# An antibody Fv against a bacterial BON domain-containing protein

A lone tyrosine, flanked by acidic residues at the end of a helix, is the landmark of this site on a bacterial BON domain-containing protein. The target's proline-rich N-terminal stretch supplies most of the remaining surface. All structures and binding outcomes here are computed predictions, not laboratory measurements.

Target sequence: MPSPITPFVDEAESLQIDDLTVENQTDRVSLYGSLALTRDKQGLARARELKALVDSVVAALEYDETLPDAVATKPPDQVPNPFG

Starting Fv: VH: EVQLQQSGPELVQPGASVKISCKTSGYTFTDYSIHWVKQSHGKSLEWIGGIYPGDGDTSYKQSFKDKATLTVDKSSSTAYMELNSLTSEDSAVYYCATRGLSYWGQGTLVTVSA VL: DILLTQSPAILSVSPGERVSFSCRASQSIRLWLHWFQQRINGSPRLLIEYASRLASGIPSRFSGSGSGTDFTLTINSVESEDIADYYCQQGSALPYTFGSGTKLEIK

Folding the sequences together gives this model.
Amino acid sequence: MPSPITPFVDEAESLQIDDLTVENQTDRVSLYGSLALTRDKQGLARARELKALVDSVVAALEYDETLPDAVATKPPDQVPNPFG
Amino acid sequence: EVQLQQSGPELVQPGASVKISCKTSGYTFTDYSIHWVKQSHGKSLEWIGGIYPGDGDTSYKQSFKDKATLTVDKSSSTAYMELNSLTSEDSAVYYCATRGLSYWGQGTLVTVSA
Amino acid sequence: DILLTQSPAILSVSPGERVSFSCRASQSIRLWLHWFQQRINGSPRLLIEYASRLASGIPSRFSGSGSGTDFTLTINSVESEDIADYYCQQGSALPYTFGSGTKLEIK
């Protein structure tokens, strides 16, 4: 099954699986919202879509020659420091 | 530095089996899959399959499912590929690679004599 | 399986010339296209990952472009050490597949 995105490469890529949103960035792939994998043929199809996504993310992480132990946590939005 | 050191060349008879080793160093063995690639005379490159040492999960190209068996030994950081029921069509150079296909072994020549 | 078609089979150029290698995929592989160099008696060496990202330690005279089905590897100014076979490889779908290669010769 072909990869649905190129994880960590093309930041313009996004994917929607029902109410689950997948957004591609250079330092992360974000999954948010919800997805129900019902016990029927439609649930099987959704599970296969999610598997293809996750498999592509794993493959991309394994190709990364410089994979760090951790990515720095982005700070929350900051207000200007009134003293500085 | 990441290094993959493969076992030496093999000269074998048709119908035999061969087991090629790929000893890794310079990274945590269980972090990345090991892939195997065949290069036939005439320079074709063909992906055979891969194994994730963390849990032993394997994937194979369909044409190699009955030909190749991929295993690992975590204690020695070594991956293995066994080729069974050898024929002259199996004569090739075989490579292991890791971190995707970023790092390659030096190759193992397998020659199946007529 | 995703077929990768490389053309031409042989490129023969003079030192200092610009040369381009073509790779076409039988279906879209987005940016999942990697380029490898293999010198005589050597192992494949990663040059370009994800169509255009230069791998570590690779000289800047190498570059890659393309997306979807059409991809190009370029050497701005060919040097004698670039004599090798060049392969494209797709990582979009299993089984991973390679092109048949292009041999670079220096006149």

Numbering is sequential along each chain. Initially, the heavy chain meets target E62, Y63, D64, E65 and L67. The light chain follows the target's N-terminal stretch and also reaches the helix, including Y63. Each variant is built from and compared with the best design so far, called the template.

## 1. Heavy-chain S33A with light-chain W32L/A93T

The variant combining heavy-chain S33A with light-chain W32L/A93T is a poorer predicted binder. In the template, heavy-chain S33 hydrogen-bonds to target E62, light-chain W32 spans target S3, T6, P7, S56, A59 and A60, and light-chain A93 grazes the target's N-terminus. The variant cannot be placed reliably. Losing a hydroxyl or a broad aromatic surface could be costly, but the three swaps cannot be separated.

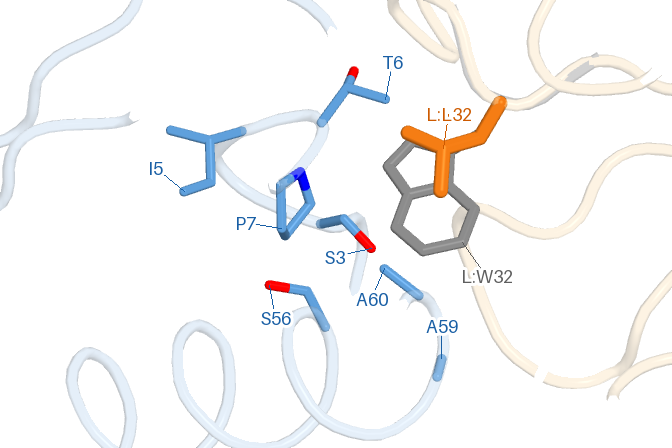
Light-chain W32L, laid onto the template's pose, near target S3, T6, P7, S56, A59 and A60, with the old side chain gray, the new one orange and target residues blue. Throughout, dashed lines are the polar contacts of just the one model drawn; only those that persist from model to model count as bonds in the text.

## 2. Heavy-chain R99F/S102R with light-chain R30H

Heavy-chain R99F/S102R with light-chain R30H ranks far higher. In the heavy chain, F99 still lies against target E65 but lacks arginine's hydrogen bonds to the target backbone. R102 keeps serine's bond to the Y63 backbone, adds contact with Y63 and E65, and forms a salt bridge with E65. Light-chain H30 retains the bond to target P4's backbone and replaces a salt bridge to E13 with a hydrogen bond.

Elsewhere, heavy-chain Y103 gains a hydrogen bond to E65, while heavy-chain G100 and light-chain S56 lose theirs to the target. The new charge pair is a plausible benefit, though this variant isolates no single swap. All three enter the template.

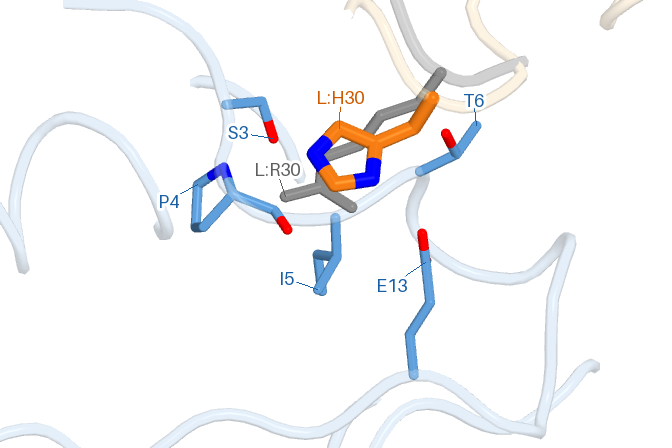
Light-chain R30H near target P4, I5 and E13.

## 3. Heavy-chain Y52D

With heavy-chain Y52D, the design is far inferior by the score. Tyrosine only brushes target E62, and aspartate makes no lasting contact. Light-chain H30 also loses its bond to target P4, and light-chain Y50 its contact with Y63. An added negative charge near E62 may disturb the whole fit.

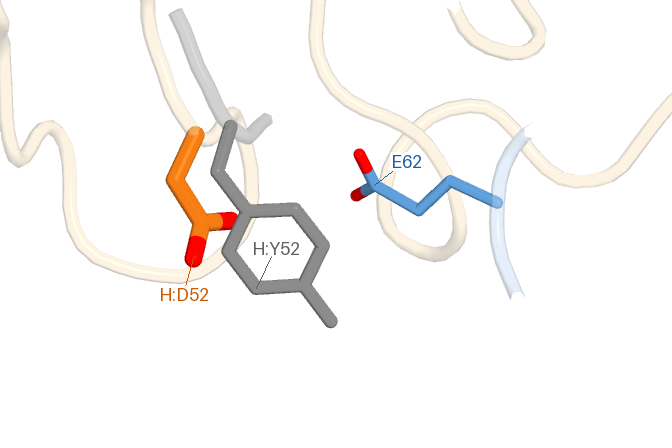
Heavy-chain Y52D near target E62.

## 4. Light-chain L31I

Light-chain L31I gives a much poorer predicted binder. Leucine rests against target T6, V9 and D10, and its backbone hydrogen-bonds to T6. With isoleucine, the model finds no dependable arrangement. The two are isomers, but isoleucine branches closer to the backbone, so shape probably matters here beyond hydrophobicity.

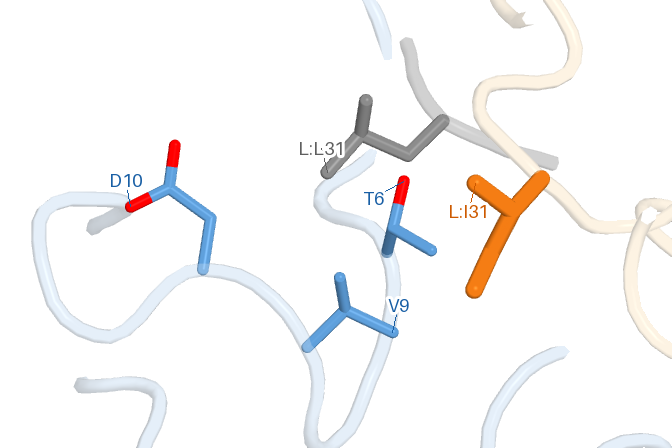
Light-chain L31I near target T6, V9 and D10.

## 5. Heavy-chain Y32D

The heavy-chain Y32D variant ranks far lower. The template's tyrosine lies against target E62, whereas the variant's placement is uncertain. Aspartate removes that ring and brings a carboxylate toward an acidic patch, making repulsion a likely contributor.

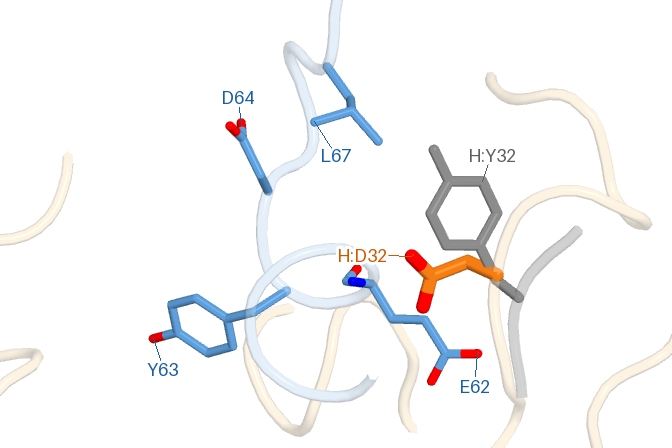
Heavy-chain Y32D near target E62, Y63, D64 and L67.

## 6. Light-chain H30F

Light-chain H30F is inferior by the score. Phenylalanine still touches target P4, but histidine's hydrogen bonds to the P4 backbone and to E13 disappear. Both arginine and histidine offer polar groups to these partners, which suggests that a ring alone is insufficient.

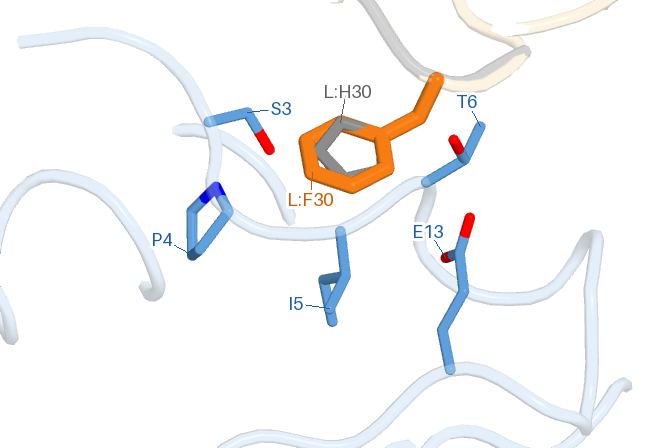
Light-chain H30F near target P4 and E13.

## 7. Heavy-chain D31N/R102K with light-chain L31M

Together, heavy-chain D31N/R102K and light-chain L31M rank much lower. Heavy-chain D31 only skims target E62, but heavy-chain R102 engages Y63 and E65, and light-chain L31 fits against T6, V9 and D10. No trustworthy pose emerges for the variant. Lysine keeps the charge without arginine's flat, multi-donor group, and methionine lacks leucine's branching. Either might matter, but no swap can be singled out.

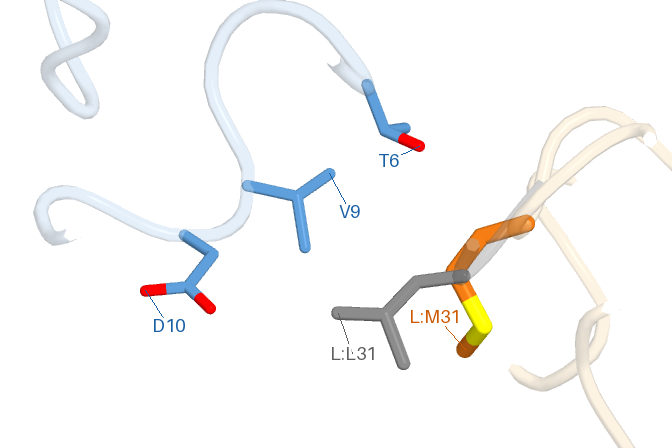
Light-chain L31M near target T6, V9 and D10.

## 8. Heavy-chain L101I

Heavy-chain L101I ranks about level with the template, which is retained. Both side chains make only glancing contact with target Y63. The same exchange was costly at light-chain 31, but here there is apparently little close fit to disrupt.

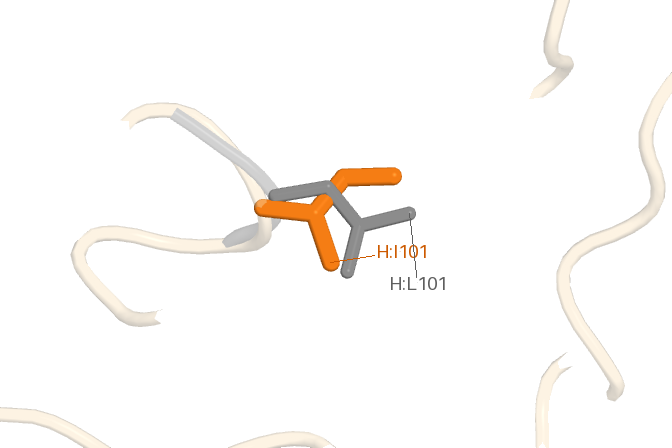
Heavy-chain L101I, with no target residue close enough to be drawn.

## 9. Light-chain Q27W

Swapping in light-chain Q27W yields a better predicted binder, and this becomes the template. Glutamine grazes target P2, while tryptophan has no consistent target contact in this variant. Aromatic rings often pair well with proline, but these contacts do not explain the gain.

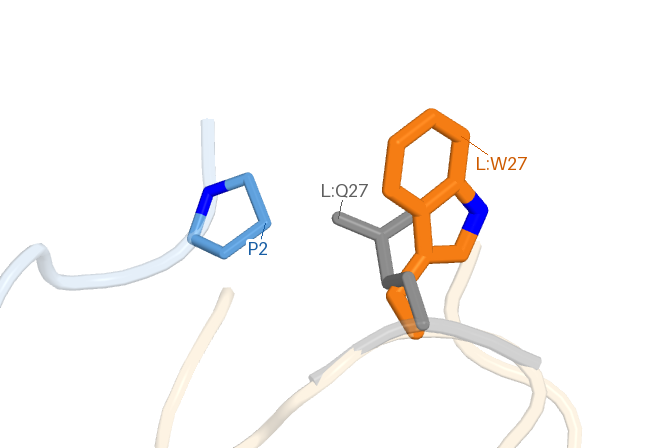
Light-chain Q27W near target P2.

## 10. Light-chain Y96D

The light-chain Y96D variant ranks lower. Tyrosine just reaches target A59, and aspartate holds no persistent contact. So small a contact loss explains little. The added charge near an acidic target, or lost support for neighboring binder loops, may be responsible.

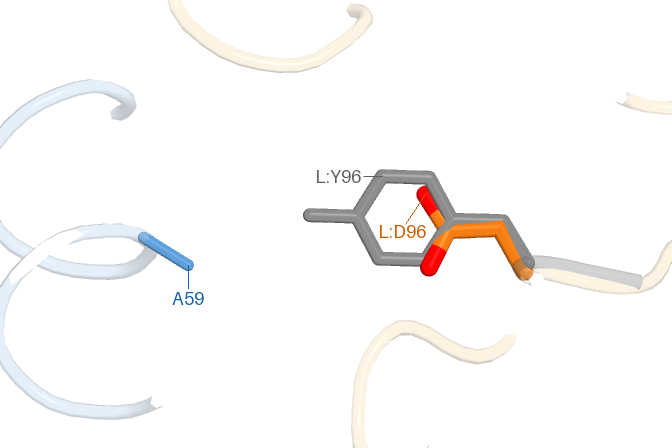
Light-chain Y96D near target A59.

## 11. Heavy-chain S33Y

Heavy-chain S33Y is far inferior by the score. Serine hydrogen-bonds to target E62 through both backbone and side chain. Tyrosine touches E62 but preserves neither bond. Its hydroxyl sits much farther from the backbone, so the position seems to need a short donor.

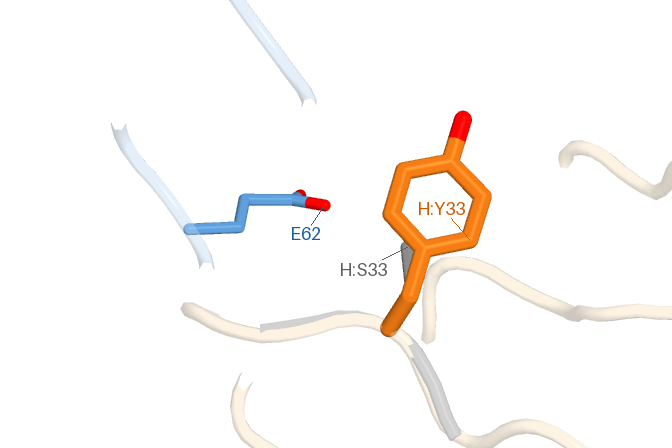
Heavy-chain S33Y near target E62.

## 12. Heavy-chain R102G

Heavy-chain R102G makes a far poorer predicted binder. The salt bridge to target E65 and the hydrogen bond to the Y63 backbone vanish, leaving only a faint touch on Y63. Heavy-chain Y103 gains contact with E65, evidently without compensating. This isolated swap supports a central role for arginine, although glycine may also loosen the loop.

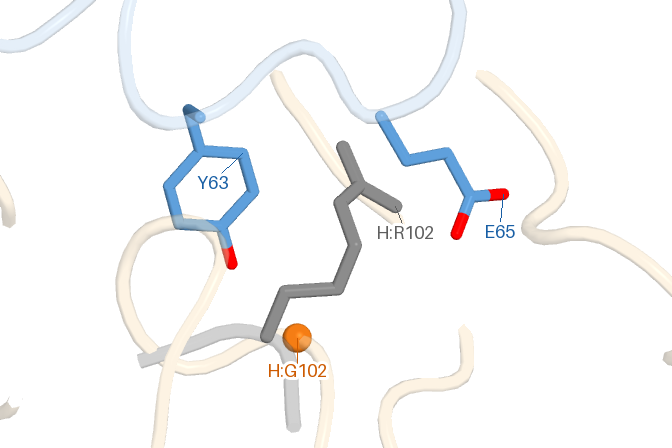
Heavy-chain R102G near target Y63 and E65.

## 13. Light-chain L31P

With light-chain L31P, the design ranks far lower. Leucine's backbone bond to target T6 and its fit against T6, V9 and D10 give way to an unresolved pose. Proline restricts the backbone and lacks an amide hydrogen. Together with the isoleucine result, this suggests that the position depends on precise local geometry.

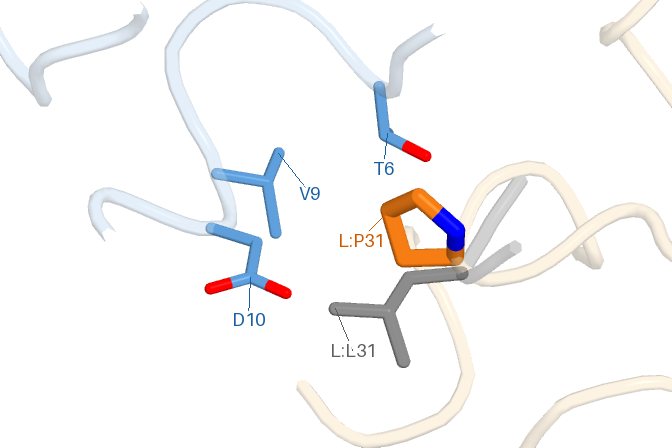
Light-chain L31P, laid onto the template's pose, near target T6, V9 and D10.

## 14. Heavy-chain Y32R

Heavy-chain Y32R is superior by the score and is carried forward. Arginine keeps tyrosine's contact with target E62 and adds hydrogen bonds to the E62 and D64 backbones. Light-chain R53 also gains a bond to target V9's backbone. A long, positive donor seems suited to the carbonyls at this acidic helix end, consistent with aspartate's poor result here.

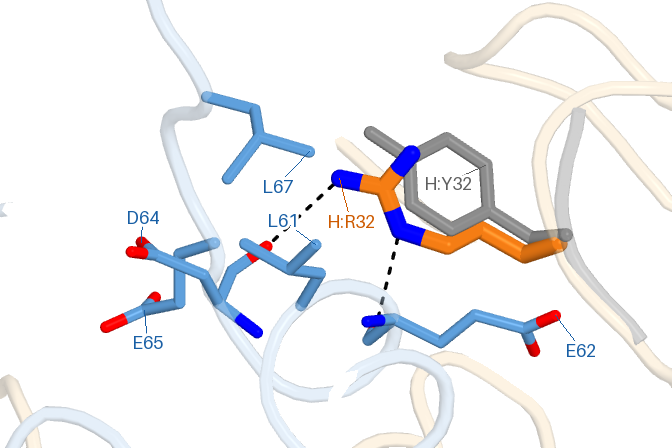
Heavy-chain Y32R near target E62, D64 and E65.

## 15. Heavy-chain F99R

Restoring the original residue with heavy-chain F99R gives a poorer predicted binder. Both side chains lie against target E65. Arginine adds a hydrogen bond to its backbone, while light-chain R53 loses the bond to target V9. With heavy-chain R32 and R102 already present, another positive charge may crowd the patch. An extra local hydrogen bond need not help the whole interface.

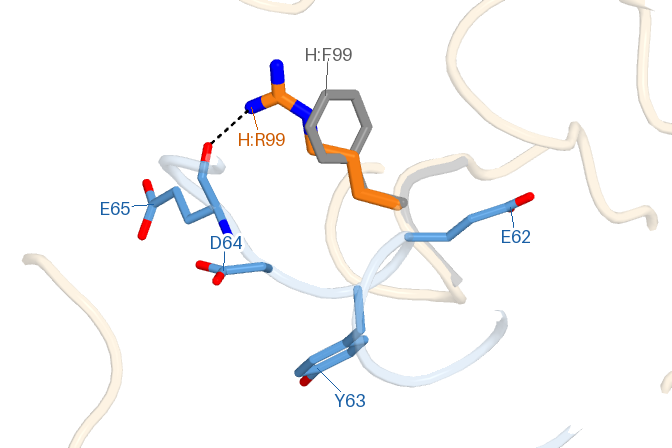
Heavy-chain F99R near target E62, Y63, D64 and E65.

## 16. Heavy-chain Y103N

The heavy-chain Y103N variant ranks much lower. Tyrosine hydrogen-bonds to target E65, whereas the asparagine variant has no well-defined placement. Asparagine can donate hydrogen bonds too, but it may be too short to reach E65 or to support the loop as the ring does.

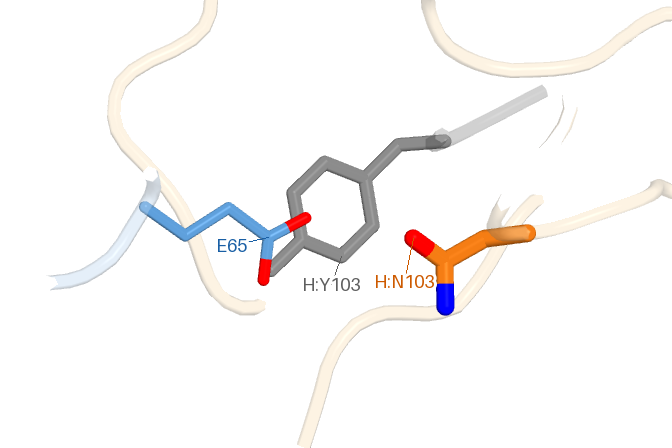
Heavy-chain Y103N near target E65.

## The resulting design

The best design is variant 14, carrying heavy-chain Y32R/R99F/S102R and light-chain Q27W/R30H. It ranks far above the start, and its interface is confidently predicted. In this model, light-chain W27 does rest against target P2, as do light-chain I2 and A93.

Final Fv: VH: EVQLQQSGPELVQPGASVKISCKTSGYTFTDRSIHWVKQSHGKSLEWIGGIYPGDGDTSYKQSFKDKATLTVDKSSSTAYMELNSLTSEDSAVYYCATFGLRYWGQGTLVTVSA VL: DILLTQSPAILSVSPGERVSFSCRASWSIHLWLHWFQQRINGSPRLLIEYASRLASGIPSRFSGSGSGTDFTLTINSVESEDIADYYCQQGSALPYTFGSGTKLEIK

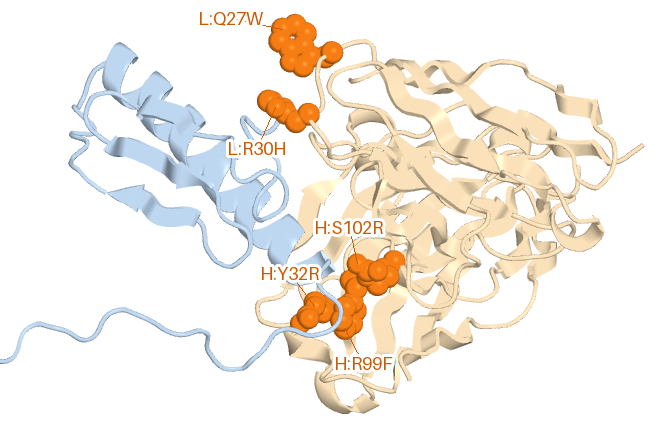
The final complex, with the target pale blue, the binder pale orange and side chains that differ from the start shown as orange spheres.

## What this target wants from a binder

Around target E62 to E65, the predictions favor well-placed hydrogen-bond donors on the heavy chain. Arginine at 32 reaches the target backbone, a small serine at 33 holds E62, and arginine at 102 and tyrosine at 103 share E65. With those arginines present, phenylalanine is preferred to a further arginine at 99.

Along the target's N-terminal stretch, the predictions favor tryptophan at light-chain 27, a polar side chain such as histidine at 30, and leucine at 31. Light-chain W32 bridges this stretch and the helix, though its contribution is never isolated. Light-chain H34, E49 and Y50 surround target Y63, and light-chain R53 and S92 bond to the target backbone, but these positions remain untested.

The predictions argue against replacing interface tyrosines with aspartate, adding bulk at heavy-chain 33, shortening heavy-chain 102 or 103, and altering the shape of light-chain 31. Even lightly contacting residues, such as heavy-chain Y52 and light-chain Y96, appear worth preserving.